# Side-chain chemistry at a minibinder interface with FlgN

A binder for this site on the clostridial flagellar protein FlgN has to cover exposed leucine, isoleucine and methionine side chains while accommodating the charged residues around them. A short loop between the target's helices adds backbone groups that need hydrogen-bond partners if they are buried. All structures and binding changes described here are predictions of a computational model, not observations.

Target sequence: MQIDNIEEMKILLIEIEEVFTNLDDVKKDIENKICIKEAEQEDYLHELELAKLNGIEIMKVSNALIKTRKERRILKNKLELINTLKGYTDKYITKGIIADTKQAIQNINTLKSNQEAKEYTPRVVKGLKCAKKKKEE

Starting binder, 63 residues: SRELRAELRAVLEELRDRGALSERAYRRTSATFFREAAEAGGPAGDALLESQTRVFRELLRHQ

Here is the predicted structure of the unmutated complex.
């Protein structure tokens, strides 16, 4: 059996482990950004309610409000995807599985380092030059 | 025109009814726009009403 791209498989494992480890922080960050956008929305709505604005000023505030709502929608769409993934990870991806994934990444690194050490002891064929990798002439 | 004023009023009323504008914001906004359209008059007034309606329809879409 040949594994053509073990480095790519290792990179995928690292990325997966990072997703599982950081998911709560990513969710909190998105929730904080949504709270900021909701506060912006309230500020613009209060400006429309309380300030004496001419038509040009009303249009500027209204366009800013549109932009804020678009940005909030994008963040809410991201949060929905994160919550869907979190439903899966909370159910199936335990701390033990995350630790095992991290250990697998480390084991791959260790094996790769050992393979690069380049020492070989012949098992069957005698007199091979690879077995003479001491100082020589 | 009377049709353009009715369109703008309908959009602003829907924003108010959905809670996107307070009653006070609705009243102040509509009064300002209708006054300015009347002061501009004719095609310029109609263009203001159309422009304002487009913005508030967009706002309604992103409610």
């Amino acid at each position: 059996m040949q594994i053509d791209n073990i480095e790519e498989m290792k990179i995928l494992l690292i990325e997966i482990e990072e997703v599982f480890t950081n998911l709560d922080d990513v969710k909190k960050d998105i929730e904080n950004k949504i709270c900021i956008k909701e506060a912006e929305q309230e500020d613009y709505l209060h400006e429309l309610e309380l300030a004496k604005l001419n038509g040009i000023e009303i249009m500027k505030v209204s366009n800013a409000l549109i932009k804020t709502r678009k940005e909030r929608r994008i963040l809410k769409n991201k949060l929905e995807l994160i919550n869907t993934l979190k439903g899966y990870t909370d159910k199936y991806i335990t701390k033990g599985i995350i630790a095992d994934t991290k250990q697998a990444i480390q084991n791959i690194n260790t094996l790769k380092s050992n393979q690069e050490a380049k020492e070989y002891t012949p098992r069957v064929v005698k007199g091979l030059k690879c077995a003479k990798k001491k100082k020589e002439e | 025109s009377r049709e353009l004023r009715a369109e703008l009023r309908a959009v602003l009323e829907e924003l108010r009814d959905r809670g996107a504008l307070s009653e006070r914001a609705y009243r102040r906004t509509s009064a300002t726009f209708f006054r300015e359209a009347a002061e501009a008059g004719g095609p310029a007034g109609d263009a203001l009403l159309e422009s304002q309606t487009r913005v508030f329809r967009e706002l309604l879409r992103h409610q």

The starting binder, which is the first lead, meets the target mainly through its helices 2 and 3. Each mutant carries two binder mutations and is compared with the current lead, so neither mutation's effect is seen alone.

## The polar contacts of helix 2

S22G + R24E is predicted to bind more weakly than the current lead. Binder Ser22, in a loop, grazes target Glu49, and binder Arg24 lies against the same residue. The mutant cannot be placed reliably on the target, so its contacts are unknown. Glutamate at 24 may be repelled by Glu49, and glycine may loosen the loop.

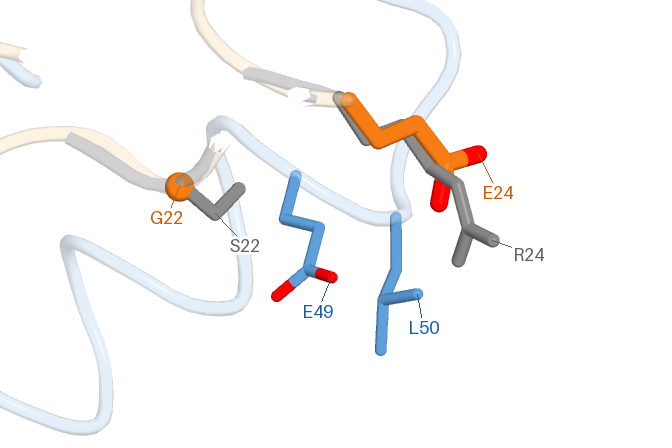
R24E + S22G overlaid on the lead's pose near target Glu49 and Leu50, with old side chains gray, new ones orange and target residues blue. Only one of the repeated predictions is pictured each time, with dashes for its possible hydrogen bonds; the description keeps to bonds found in a majority of the models.

All told, the R24L + E36A mutant is expected to bind more weakly, and it too lacks a dependable pose. Leucine removes the positive charge beside target Glu49. Alanine cannot make the hydrogen bond that binder Glu36 forms with the backbone of target Gly55.

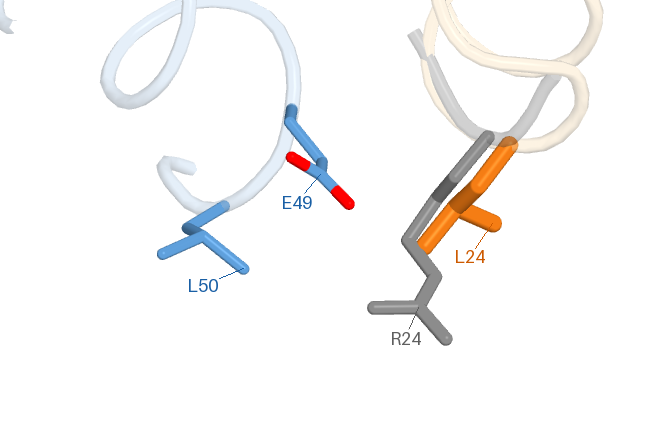
R24L overlaid on the lead's pose, with target Glu49 and Leu50.

The model says E36D + F56G weakens the interface, leaving the binder's position uncertain. Aspartate keeps the charge of binder Glu36 but is one methylene shorter and may not reach target Gly55. Glycine removes the binder Phe56 ring from target Ile58 and Ser62, and also tends to destabilize helices.

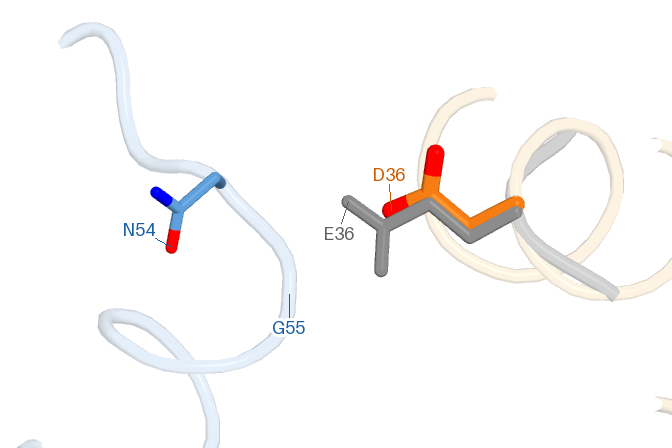
E36D overlaid on the lead's pose, with target Asn54 and Gly55.

## The nonpolar patch around target Ile58 and Met59

Against the current lead, T32Y + Q52W is weaker in the prediction. Binder Thr32 rests on target Asn54 and Ile58, and binder Gln52 on target Met59. No convincing complex emerges with the two aromatic replacements, which may be too bulky for these spaces.

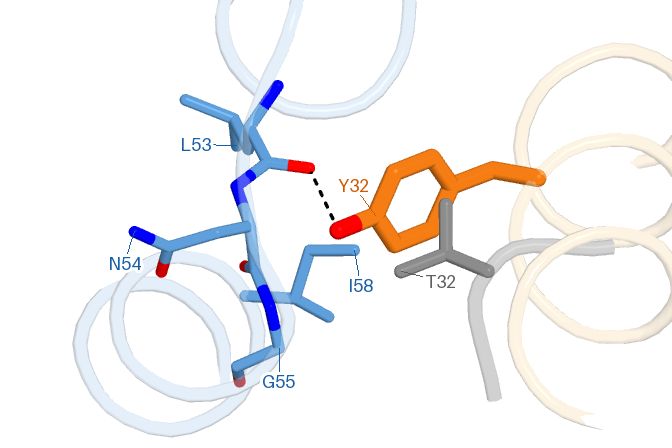
T32Y beside target Leu53, Asn54, Gly55 and Ile58.

Overall, E36N + F56Q lowers predicted binding, with no clear docking arrangement. Asparagine is neutral and shorter than the glutamate that bonds to target Gly55. Glutamine puts a polar amide where the phenyl ring covered target Ile58, probably a poor trade against a hydrocarbon surface.

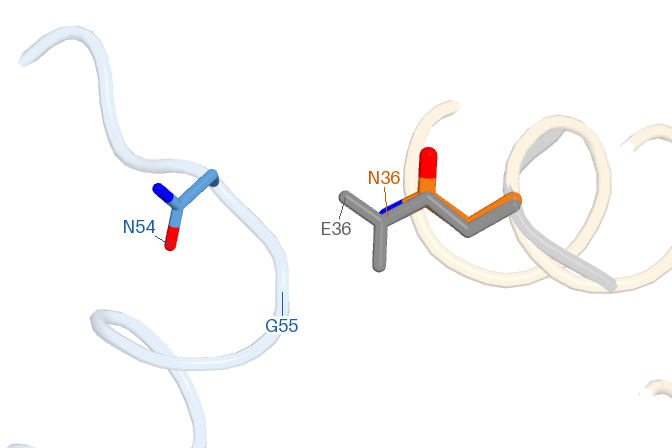
E36N overlaid on the lead's pose, with target Asn54 and Gly55.

In the model, F33M + V55F weakens the interface. Binder Phe33 spans target Gly55, Ile58 and Met59, while binder Val55 also meets Met59. Both replacements are hydrophobic, yet the pose becomes uncertain. Shape may matter here, since a flexible chain replaces a flat ring and a large ring replaces a compact branch.

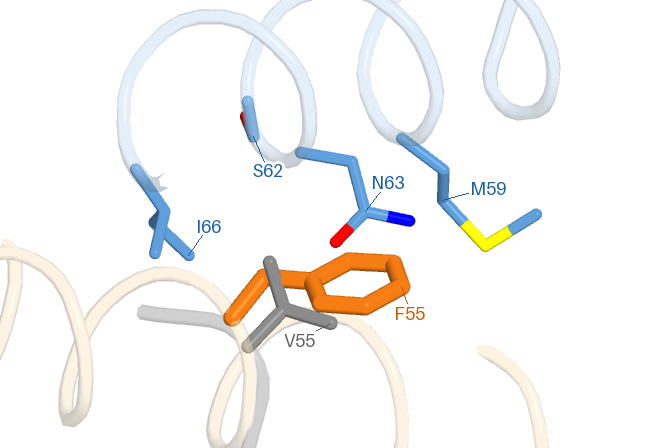
V55F beside target Met59, Ser62, Asn63 and Ile66.

L21Y + F33N is computed to bind more weakly than the current lead, and its placement is unresolved. Binder Leu21 only brushes target Leu45 and Leu48, so the effect of tyrosine there is hard to judge. Asparagine at 33 is small and polar, and would probably cover the nonpolar patch less well than phenylalanine.

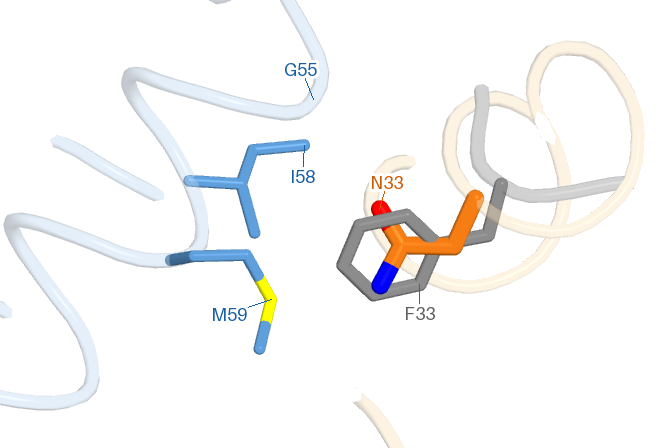
F33N beside target Gly55, Ile58 and Met59.

On balance, the E36K + F56L mutant binds more weakly in the model, again without a trustworthy pose. Lysine cannot accept a hydrogen bond, as binder Glu36 presumably does from the target Gly55 backbone. Leucine keeps position 56 nonpolar but offers target Ile58 and Ser62 less surface. The starting binder remains the lead.

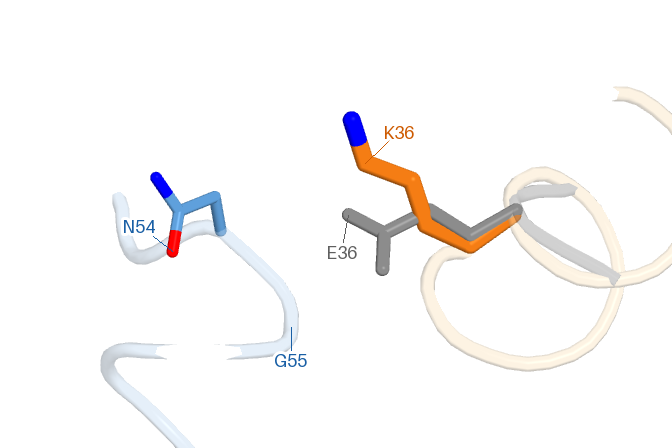
E36K overlaid on the lead's pose, with target Asn54 and Gly55.

## The loop before helix 2 and the face of helix 3

The model says A20V + Q52N greatly strengthens the interface, and this mutant becomes the current lead. Binder Val20, like the alanine before it, only skims target Leu45 and Arg69. Binder Asn52 sits against target Met59, as glutamine did. These nearly unchanged contacts do not explain so large a gain.

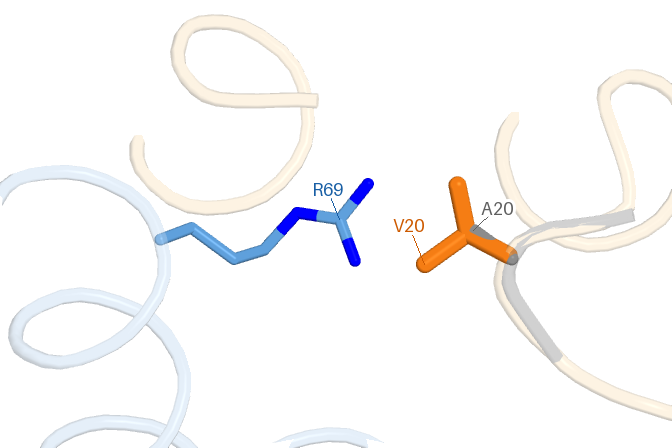
A20V beside target Arg69.

Relative to this new lead, S51A + L59F is predicted to be far weaker, with no reliable binding geometry. Binder Ser51 makes only marginal contact with target Met59, whereas binder Leu59 nestles against target Leu65 and Ile66. A rigid ring may fit that aliphatic pair poorly, although the serine change could also contribute.

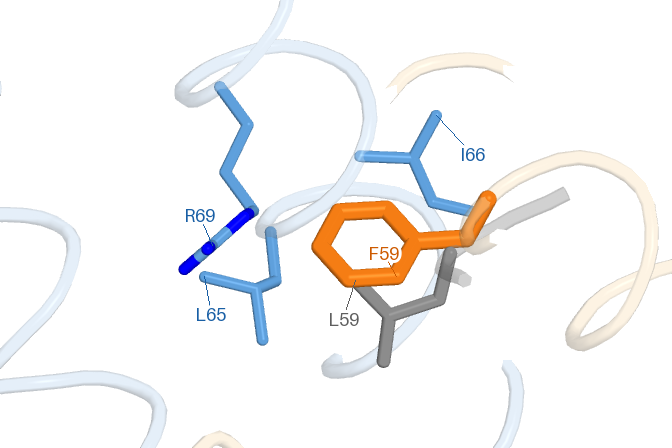
L59F overlaid on the lead's pose, with target Leu65, Ile66 and Arg69.

All told, the V20I + V55A mutant is expected to bind far more weakly, and the model cannot settle on a pose. Isoleucine adds a carbon at the edge of the interface, near target Leu45 and Arg69. Alanine trims binder Val55, which in the current lead touches target Met59 and Asn63. With the earlier phenylalanine mutant, this suggests that position 55 may suit an intermediate size.

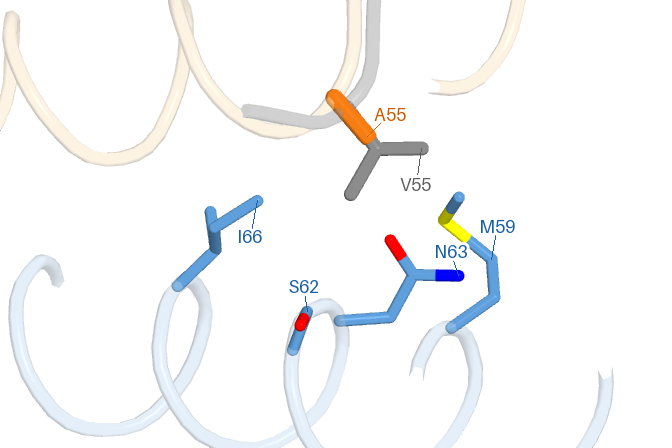
V55A beside target Met59, Ser62, Asn63 and Ile66.

The prediction for L21V + E36R is a much weaker interface of uncertain geometry. Valine shortens a binder residue that lies just within reach of target Leu45 and Leu48. Arginine, like lysine, reverses the charge at 36 and offers the target Gly55 backbone no side-chain acceptor.

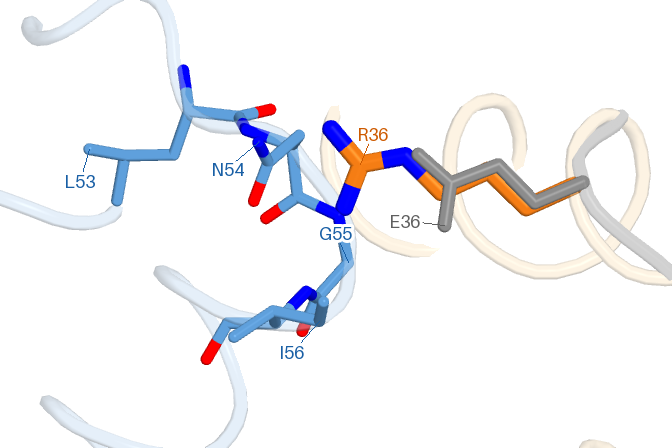
E36R overlaid on the lead's pose, with target Leu53, Asn54, Gly55 and Ile56.

V20P + L59A is far weaker than the current lead by computation, and yields no credible complex. Proline constrains the binder loop near target Leu45 and Arg69. Alanine at 59 probably leaves a gap against target Leu65 and Ile66, so mutants with both a larger and a smaller residue there have lost ground.

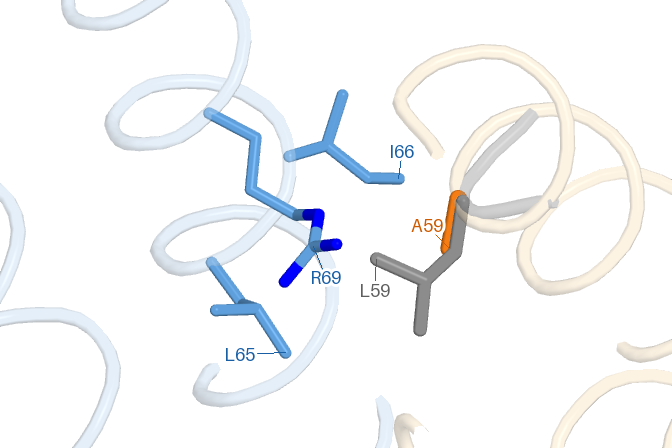
L59A overlaid on the lead's pose, with target Leu65, Ile66 and Arg69.

Taken together, R24H + E36K cuts predicted binding sharply and leaves the pose in doubt. In the current lead, binder Arg24 both lies along target Glu49 and hydrogen-bonds to its backbone. Histidine is shorter and mostly neutral, and lysine again replaces the partner of target Gly55, so two backbone bonds may be lost at once.

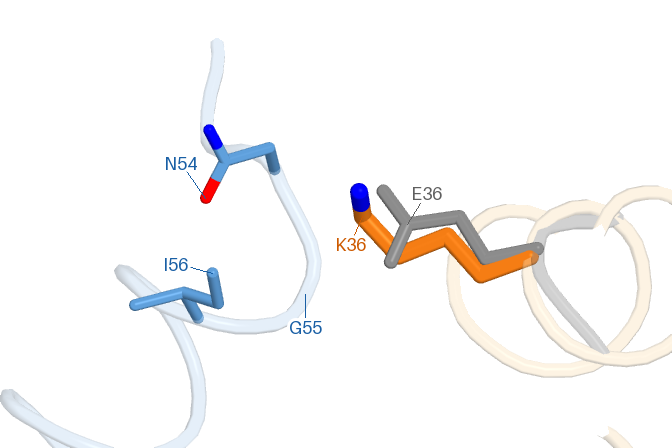
E36K overlaid on the lead's pose, with target Asn54, Gly55 and Ile56.

## Helix 2 and the groove around target Leu45

The model says T32V + Q63W strengthens the interface, and both mutations carry forward into a new lead. Binder Val32 keeps threonine's contacts with target Asn54 and Ile58, while exchanging a hydroxyl for a methyl that may suit the isoleucine better. Binder Gln63 made a backbone hydrogen bond to target Arg69, whereas Trp63 lies across target Gln41, Leu45, Leu65 and Arg69. The broad indole ring plausibly buries more nonpolar surface, but the gain belongs to the pair.

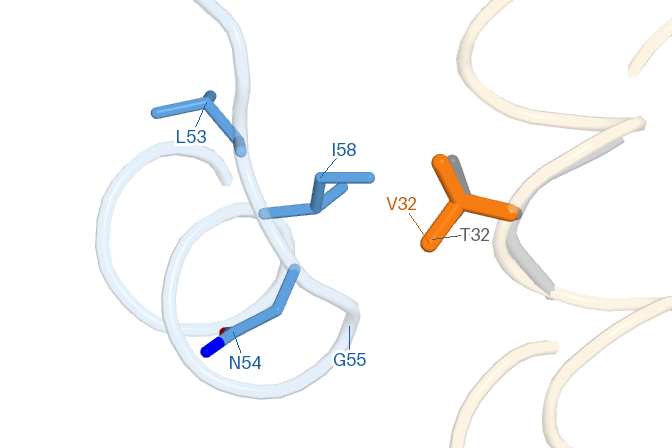
T32V beside target Leu53, Asn54, Gly55 and Ile58.

Compared with that lead, V20A + A25N is predicted to be far weaker, with no well-defined pose. Position 20 returns to alanine, giving up valine's light touch on target Leu45. Binder Ala25 sits close against target Leu48 and Glu49, where a larger, polar asparagine may crowd the interface.

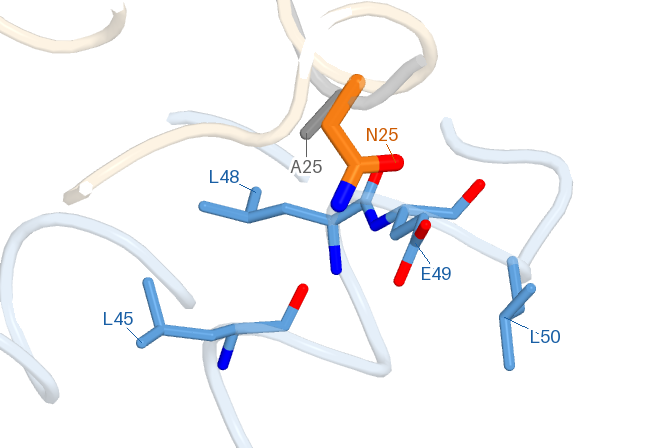
A25N overlaid on the lead's pose, with target Leu45, Leu48, Glu49 and Leu50.

## The assembled interface

The best design carries A20V + T32V + Q52N + Q63W. It is predicted to bind far more strongly than the starting binder, and its interface is modelled with confidence.

Final binder: SRELRAELRAVLEELRDRGVLSERAYRRTSAVFFREAAEAGGPAGDALLESNTRVFRELLRHW

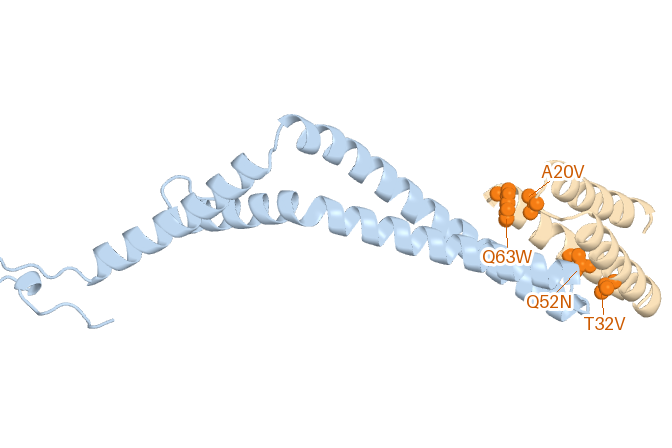
The whole final complex, with the target pale blue, the binder pale orange and the side chains that differ from the start as orange spheres.

The predictions favor a closely fitted nonpolar core. Binder Val32, Phe33, Val55 and Phe56 cover the region of target Ile58 and Met59, Leu59 meets target Leu65 and Ile66, and Trp63 extends the coverage to target Leu45. A small residue such as Ala25 suits the close approach to target Leu48. Val20 and Asn52 arrive together with the largest predicted gain and are worth keeping, although neither is a main contact in the final model.

Around this core, the predictions favor long polar side chains that reach the target's backbone: binder Arg24 to Glu49, Arg28 to Glu49 and Ala51, and Glu36 to Gly55. Binder Ser22 also hydrogen-bonds to target Glu49. At the other end, binder Glu58 forms a salt bridge with target Lys70, and His62 lies against that lysine while making a backbone hydrogen bond to target Arg69. Arg28, Glu58 and His62 are never varied, so their importance rests on the structure alone.

The changes to avoid, with the caution that each appears only in a double mutant, are replacing binder Arg24 or Glu36, giving up the rings at 33 and 56, resizing Val55 or Leu59, and adding bulk at 25, 32 or 52.